Shaping a Nanobody Against YtfE

The nanobody covers a largely helical surface of the iron-sulfur cluster repair protein YtfE from Holophagaceae, where a hydrophobic patch lies beside a stretch of acidic, basic and histidine side chains. Nothing here is measured in a lab: structures and outcomes alike are computed.

Target sequence: MPIDTSSPIDQLATSSQAMTRHFCRLGIDVHAQGHLTLAEACGARGLVPEKVAQDLAALKPPVQRDWSQATTPELVHHIVHHHHAFTREELVRIQKLMDAGLAIPGPAQAMLIRLKVHFASLARDLVAHFQMEERNLFPAICAAENGSMTPISLSTPSEQARTISAEHQAAEELLHNIRLITADYEIAPGIEEHLRIIYLGLRNLEDDLHLHLFLENHILFPRALPA

Starting nanobody: EVQLVESGGGQVETGGSLRLSCQASGSIPRFHYMAWFRQRPGKEREFVATIFRNGYTLTYGSSVKGRFTISRDNAKSTVYLQMNSLKPEDTAVYYCYAKRYSTQSWGQGTQVTVSS

This is the structural model for those sequences.
């Protein structure tokens, strides 16, 4: 589908999370600049609008659906291949940006040093959390719906879901601390470019994680709980 | 500390409609999402509908999809639940909910009664 470079970027972002993710990686702040056309936002960043439009048109759109109607295998597949995959990729990308920014002497170093400590804790906890879900909890929920219980796990799906929900709360606390440290990801005038792109990335990661955790806590996990 | 106040509940006949409102004491976009839950007689509280911070990502419980619509008005700090084609099974106390990180805020609830 061709993308009209005269379209406002908030309209493009609203139609697809993939476009929102791409804008973030290009350093385009959809929150602050949503009223700008694609051409205007590209011009402000020194990007070629037609090239960006081609890249956007080539994105595979994520499936938009009401997940409360999805089967458990469909919902699990979506969570793993859309949300877990995105988060893993973003954690690596943001880590690389932090390391690159720290290699450059300048006014952003103190913030990057502080931010890296909290980000490392978040990244470690999220990766371990996804592994537990993918290897233990999600298979157990799918098996329980089919009337099967694997003898390998000693914990019931409901016990695992309670433990995982507590891990969700801990991850949210780490995200909250990062938002406090960054003053709500404020993009102040004159902000160093590495720091600005990291803030945009963290905002987008946070928003995705809240949708992701909602799907788990309120749609998927209730299917594992006894009546 | 955010206060949530529900209104618009009441008694209605099967097939009827009601519109619930939830007014927040603060700016709605500061929350990661706002939602409606309900507690039917003798049942645990259950999810009904959610509106996320972007204003257009919405989710619905399977029992209400196609009949209920969640929306918001940021200028009035208000979230709405339009309930159409009501059934006796929809009789419940409806609660407004807002989440920001680990912080959860609940309203006091508003009663909806659907008569045969």
């Amino acid at each position: 589908m061709p993308i009209d470079t005269s379209s406002p970027i908030d309209q493009l972002a609203t139609s697809s999370q993939a476009m929102t993710r791409h804008f973030c990686r290009l350093g385009i702040d959809v929150h602050a600049q949503g009223h700008l056309t694609l051409a205007e936002a590209c011009g402000a960043r020194g990007l070629v609008p037609e090239k960006v439009a081609q890249d956007l048109a080539a994105l595979k759109p994520p499936v938009q659906r009401d997940w409360s109607q999805a089967t458990t295998p469909e919902l699990v597949h979506h969570i793993v291949h859309h949300h877990h995959a995105f988060t893993r990729e973003e954690l690596v990308r943001i880590q690389k940006l932090m390391d690159a920014g720290l290699a450059i002497p300048g006014p952003a170093q103190a913030m990057l040093i502080r931010l890296k400590v909290h980000f490392a804790s978040l990244a470690r906890d999220l990766v371990a959390h996804f592994q537990m879900e993918e290897r233990n909890l999600f298979p157990a929920i799918c098996a329980a719906e089919n009337g099967s219980m694997t003898p390998i796990s000693l914990s019931t799906p409901s016990e695992q879901a309670r433990t995982i929900s507590a891990e969700h709360q801990a991850a949210e606390e780490l995200l909250h601390n990062i938002r406090l440290i960054t003053a709500d990801y404020e993009i102040a005038p004159g902000i160093e470019e590495h720091l600005r792109i990291i803030y945009l990335g963290l905002r987008n990661l946070e928003d995705d994680l809240h949708l992701h955790l909602f799907l788990e806590n309120h749609i998927l996990f209730p299917r594992a709980l006894p009546a | 500390e955010v206060q949530l106040v529900e209104s618009g509940g009441g008694q209605v006949e099967t097939g009827g409609s009601l519109r619930l409102s939830c007014q927040a004491s603060g700016s709605i976009p500061r929350f990661h999402y706002m939602a409606w839950f309900r507690q039917r007689p003798g049942k645990e509280r259950e999810f009904v509908a959610t509106i996320f911070r972007n204003g257009y990502t919405l989710t619905y419980g399977s029992s209400v999809k196609g009949r209920f619509t969640i929306s918001r008005d940021n200028a009035k700090s208000t979230v709405y639940l339009q309930m159409n084609s009501l059934k006796p099974e929809d009789t419940a106390v409806y609660y407004c909910y807002a989440k920001r990180y680990s912080t959860q805020s609940w309203g006091q609830g508003t009663q909806v009664t659907v008569s045969s």

Residues are numbered sequentially along each chain, with no antibody scheme. Each mutant is made from the current lead, the best design so far. Mutated residues belong to the binder, and the residues they touch belong to the target.

Problem 1. In CDR3, Ser102 hydrogen-bonds to the backbone of target Gln169 and, through its own backbone, to Glu172. Would Ser102 to Leu tighten or loosen the predicted grip?

Solution. Tighten it, and this mutant becomes the lead. Leucine gives up those hydrogen bonds and rests against Gln169 and Glu172. In this setting, covering the carbon portions of those polar side chains may repay the loss.

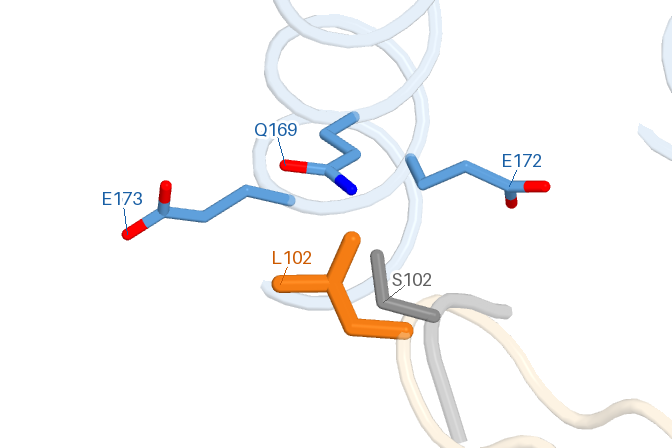
Ser102 to Leu, with the old side chain in gray, the new one in orange, and target Gln169, Glu172 and Glu173 in blue. Throughout, dashed lines are the polar contacts of just the one model drawn; the text counts only contacts that most of the models share.

Problem 2. Phe52 in CDR2 lies against target Leu211 and Phe214. Does Phe52 to Met improve predicted binding, or is it a liability?

Solution. It is a large liability. Methionine touches His210 and Leu211 but leaves Phe214. Other contacts shift too, with binder Phe37 losing target His218. A flexible chain probably cannot replace a flat ring on this hydrophobic patch.

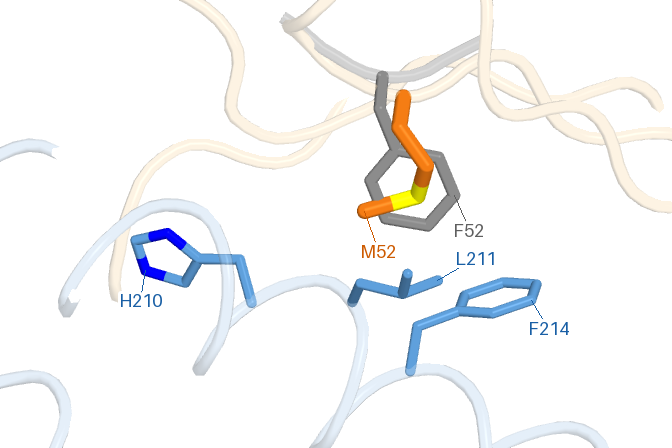
Phe52 to Met, with target His210, Leu211 and Phe214.

Problem 3. Binder Tyr33 touches Phe214 and hydrogen-bonds to His218, while Tyr56 rests on Thr14. Tyr101 sits among Leu175, His176, Arg179, Glu206 and His210, hydrogen-bonding to Arg179 and Glu206. Would a mutant combining Tyr33 to Ile, Tyr56 to Glu and Tyr101 to Trp be expected to bind better or worse than the current lead?

Solution. Far worse. The model cannot place this binder reliably, so its contacts are unknown. Altering three aromatic contacts may remove too much fitted surface, but no single mutation can be blamed.

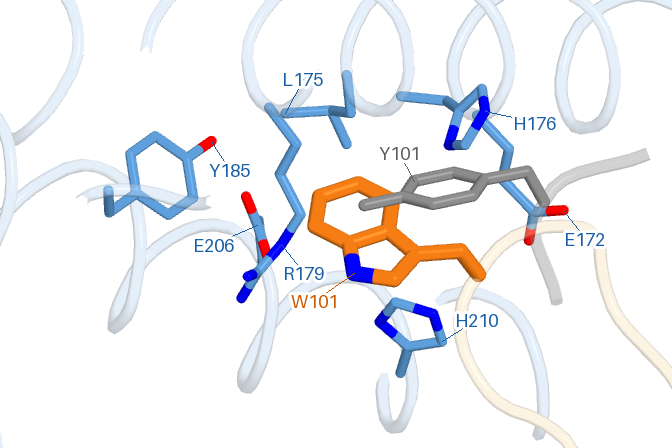
Tyr101 to Trp, with target residues including Leu175, His176, Arg179 and Glu206.

Problem 4. His32 in CDR1 nestles against target Glu206 and His210. Would His32 to Tyr tighten or loosen the modelled grip?

Solution. Loosen it greatly, leaving no trustworthy binding pose. The longer tyrosine may not fit a polar site that accommodates histidine.

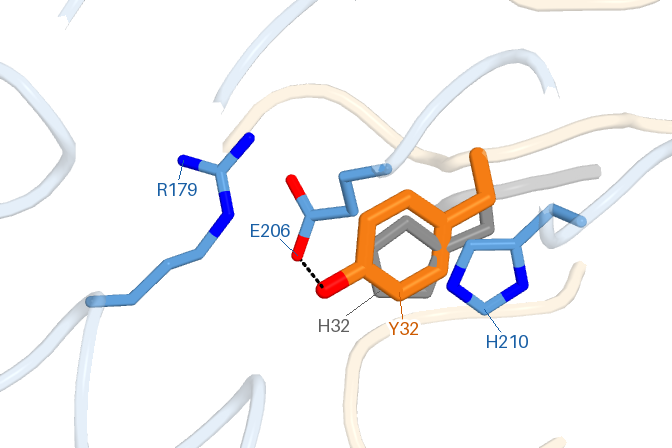
His32 to Tyr, with target Arg179, Glu206 and His210.

Problem 5. In the current lead, Arg100 of CDR3 only grazes target His176 and Arg179. Does Arg100 to Tyr improve predicted binding, or is it a liability?

Solution. It improves predicted binding and is carried forward. Tyrosine grazes the same residues, so the contacts do not explain the gain. A neutral ring may suit the neighborhood of Arg179 better than another positive charge.

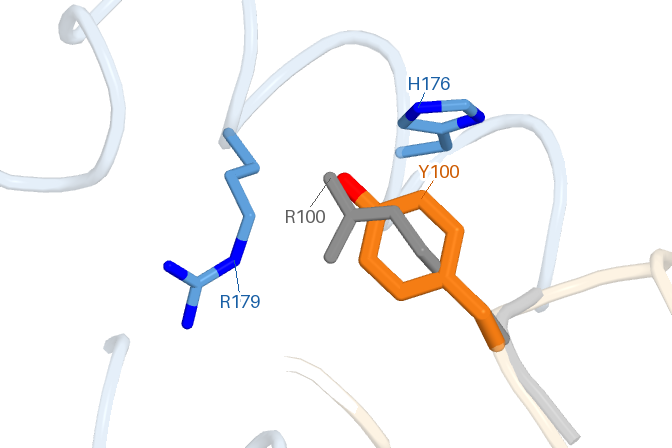
Arg100 to Tyr, with target His176 and Arg179.

Problem 6. Binder Tyr33 and Phe52 both touch Phe214, and Tyr101 occupies the site around Arg179 and Glu206. With Tyr33 to Trp, Phe52 to Val and Tyr101 to Asn, is predicted binding better or worse than the current lead's?

Solution. Far worse, with no dependable placement on the target. Two rings give way to small side chains while a third grows. Lost packing or crowding could be responsible, and the effects cannot be separated.

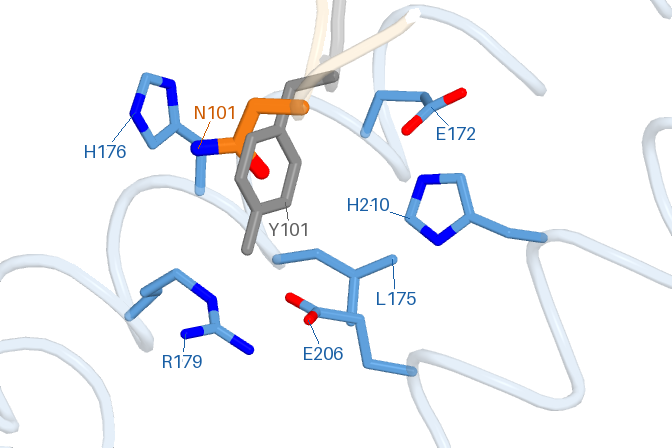
Tyr101 to Asn, laid onto the earlier design's pose, with target residues including Leu175, Arg179 and Glu206.

Problem 7. Binder Tyr56 covers Ala13 and Thr14, Tyr100 brushes His176 and Arg179, and Tyr101 retains its packing and hydrogen bonds at Arg179 and Glu206. Would Tyr56 to Asp, Tyr100 to Asn and Tyr101 to Phe together tighten or loosen the predicted grip?

Solution. Loosen it sharply. The modelled complex is too uncertain to read contacts from. Replacing two rings with short polar groups is a plausible cause, though this mutant isolates none of its mutations.

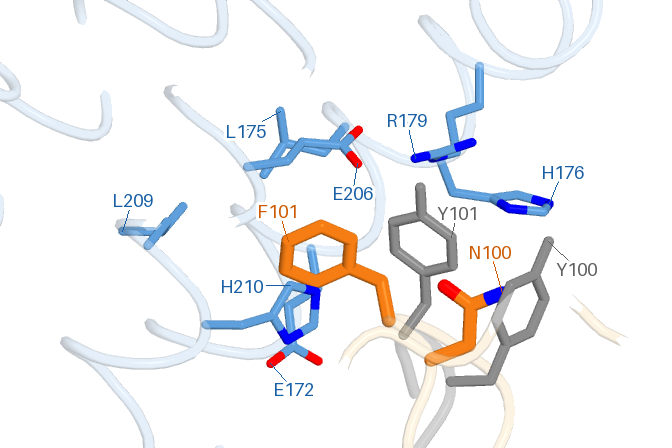
Tyr101 to Phe and Tyr100 to Asn, with target residues including His176, Arg179 and Glu206.

Problem 8. Leu102 now lies along target Gln169, Glu172 and Glu173. Does Leu102 to Gly improve computed binding, or is it a liability?

Solution. It is a serious liability. Glycine hardly reaches Gln169 and Glu172, and binder Lys65 loses its salt bridge to target Asp66. Removing the side chain costs packing and may also make the loop too flexible.

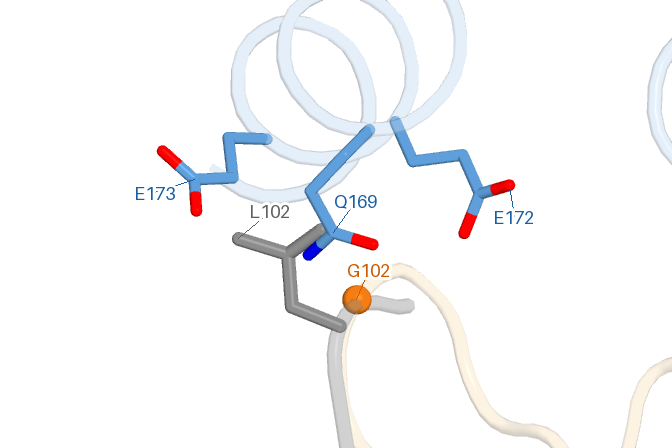
Leu102 to Gly, with target Gln169, Glu172 and Glu173.

Problem 9. Phe52 still covers target Leu211 and Phe214. Would the Phe52 to Arg mutant be expected to bind better or worse than the current lead?

Solution. Far worse, and no credible pose emerges. Burying a charge against hydrophobic residues is probably costly. Since uncharged methionine also fares badly, the ring itself seems to matter.

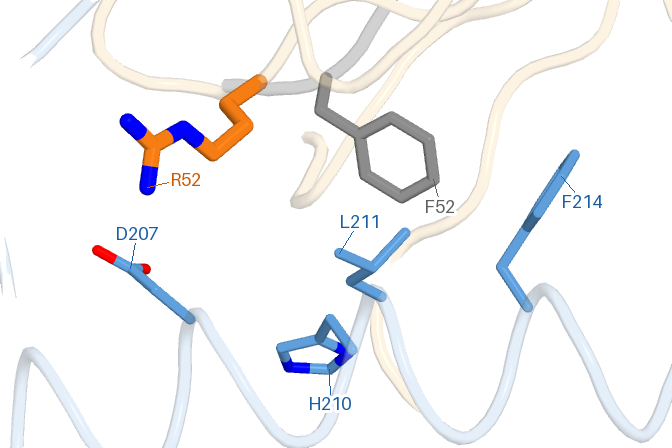
Phe52 to Arg, with target Asp207, His210, Leu211 and Phe214.

Problem 10. Arg53 in CDR2 forms salt bridges with target Glu206 and Asp207, but also sits near the like charge of Arg179. Would Arg53 to Gln tighten or loosen the modelled grip?

Solution. Loosen it. Glutamine makes only glancing contact with Asp207, and binder Tyr56 slips off target Ala13. The salt bridges apparently outweigh any repulsion from Arg179.

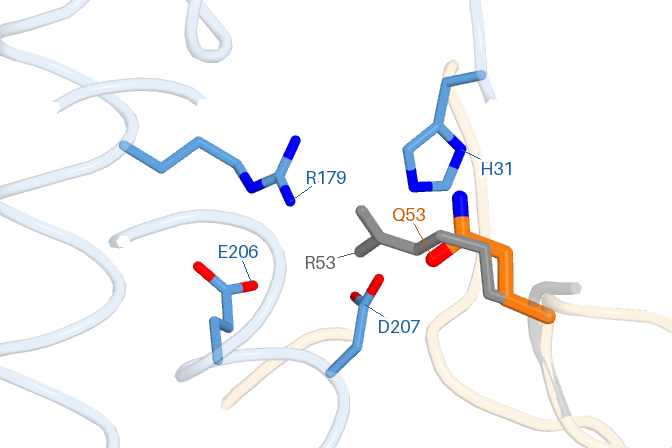
Arg53 to Gln, with target residues including Arg179, Glu206 and Asp207.

Problem 11. Tyr56 in CDR2 leans on target Ala13 and Thr14. Does Tyr56 to Asp alone improve predicted binding, or is it a liability?

Solution. It is a liability. Aspartate scarcely reaches Thr14, and binder Tyr33 loses its hydrogen bond to target His218. A short, charged side chain is probably a poor cover for these small, neutral residues.

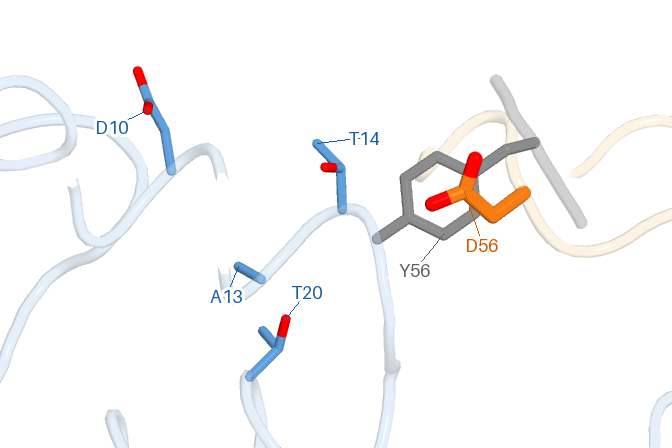
Tyr56 to Asp, with target Asp10, Ala13, Thr14 and Thr20.

Problem 12. Binder Pro29 and Gln104 make no lasting target contact, while Tyr101 fills its site and hydrogen-bonds to Arg179 and Glu206. With Pro29 to Ser, Tyr101 to Phe and Gln104 to Asn, is predicted binding better or worse than the current lead's?

Solution. Better, and all three mutations are kept. Phenylalanine loses the hydrogen bonds but stays against Leu175, His176, Arg179, Glu206 and His210, suggesting that the hydroxyl is dispensable. Binder His32 gains hydrogen bonds to Glu206 and His210, while Tyr33 loses its bond to His218. Ser29 and Asn104 still make no stable contact, but they could affect loop shape, so the credit belongs to the set.

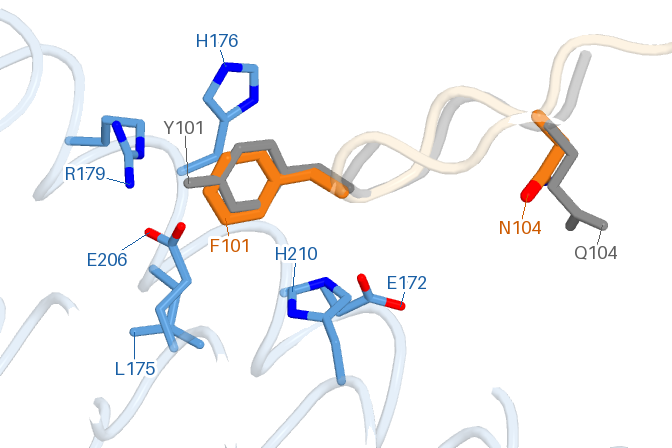
Tyr101 to Phe and Gln104 to Asn, with target residues including Leu175, Arg179, Glu206 and His210.

Problem 13. In the new lead, Leu102 touches target Gln169 and Glu172. Would the reversion Leu102 to Ser tighten or loosen the predicted grip?

Solution. Neither, likely, so leucine stays. Serine skims Gln169, Glu172 and Glu173, while binder Phe101 picks up contact with Glu172, which may compensate. Leucine's earlier advantage seems to depend on the surrounding sequence.

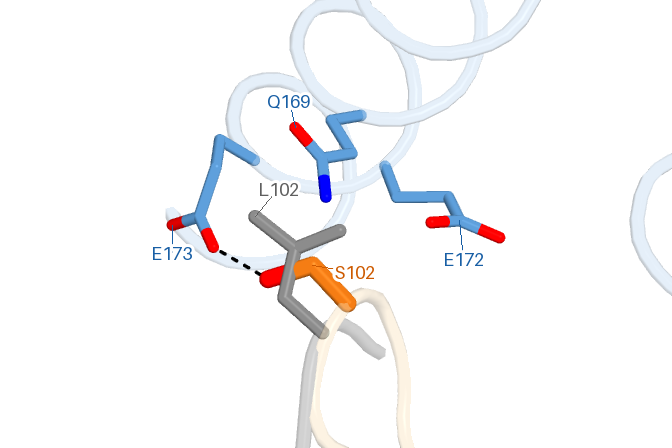
Leu102 to Ser, with target Gln169, Glu172 and Glu173.

Problem 14. Tyr100 makes only light contact with target His176, Arg179 and Asp184. Does Tyr100 to Met improve computed binding, or is it a liability?

Solution. It is a large liability. Methionine finds no stable partner. Binder His32 also loses its hydrogen bond to Glu206, Phe101 leaves His210, and Leu102 leaves Gln169. The ring at position 100 may help hold the binding loops in place.

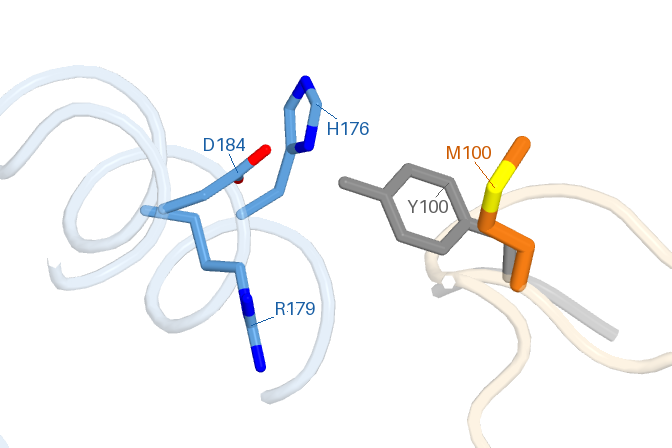
Tyr100 to Met, with target His176, Arg179 and Asp184.

Problem 15. Tyr100 remains at the fringe of target His176, Arg179 and Asp184. Would the Tyr100 to Trp mutant be expected to bind better or worse than the current lead?

Solution. Neither; it is about the same, and tyrosine stays. Tryptophan settles against Arg179 with no clear gain. Either ring appears to supply what methionine lacks.

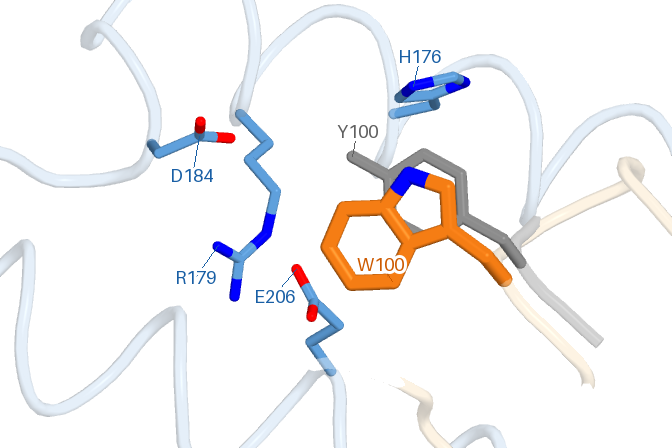
Tyr100 to Trp, with target His176, Arg179, Asp184 and Glu206.

The best design is the mutant from Problem 12, which is predicted to bind far better than the start, with a confidently modelled interface. It carries Pro29 to Ser, Arg100 to Tyr, Tyr101 to Phe, Ser102 to Leu and Gln104 to Asn.

Final sequence: EVQLVESGGGQVETGGSLRLSCQASGSISRFHYMAWFRQRPGKEREFVATIFRNGYTLTYGSSVKGRFTISRDNAKSTVYLQMNSLKPEDTAVYYCYAKYFLTNSWGQGTQVTVSS

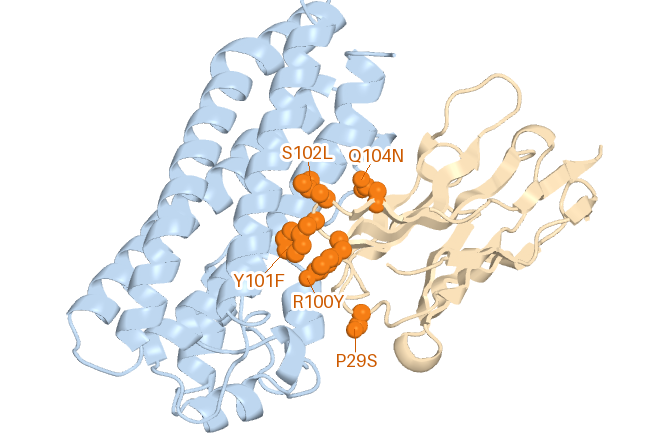
The final complex, with the target in pale blue, the binder in pale orange and side chains that differ from the start as orange spheres.

The predictions favor aromatic cover for the target's hydrophobic patch at Leu211 and Phe214, supplied by binder Phe52 alongside Tyr33 and Phe47. On the polar stretch, they favor His32 against target Glu206 and His210, a positive Arg53 against Glu206 and Asp207, and a phenyl ring at position 101, which needs no hydroxyl in the final design. They also favor tyrosine at 56 against target Thr14, and tyrosine or tryptophan at 100. Position 102 takes leucine or, in the final background, serine.

The predictions disfavor methionine or arginine at binder positions 52 and 100, tyrosine at 32, aspartate at 56, glycine at 102, and giving up the salt bridges at 53.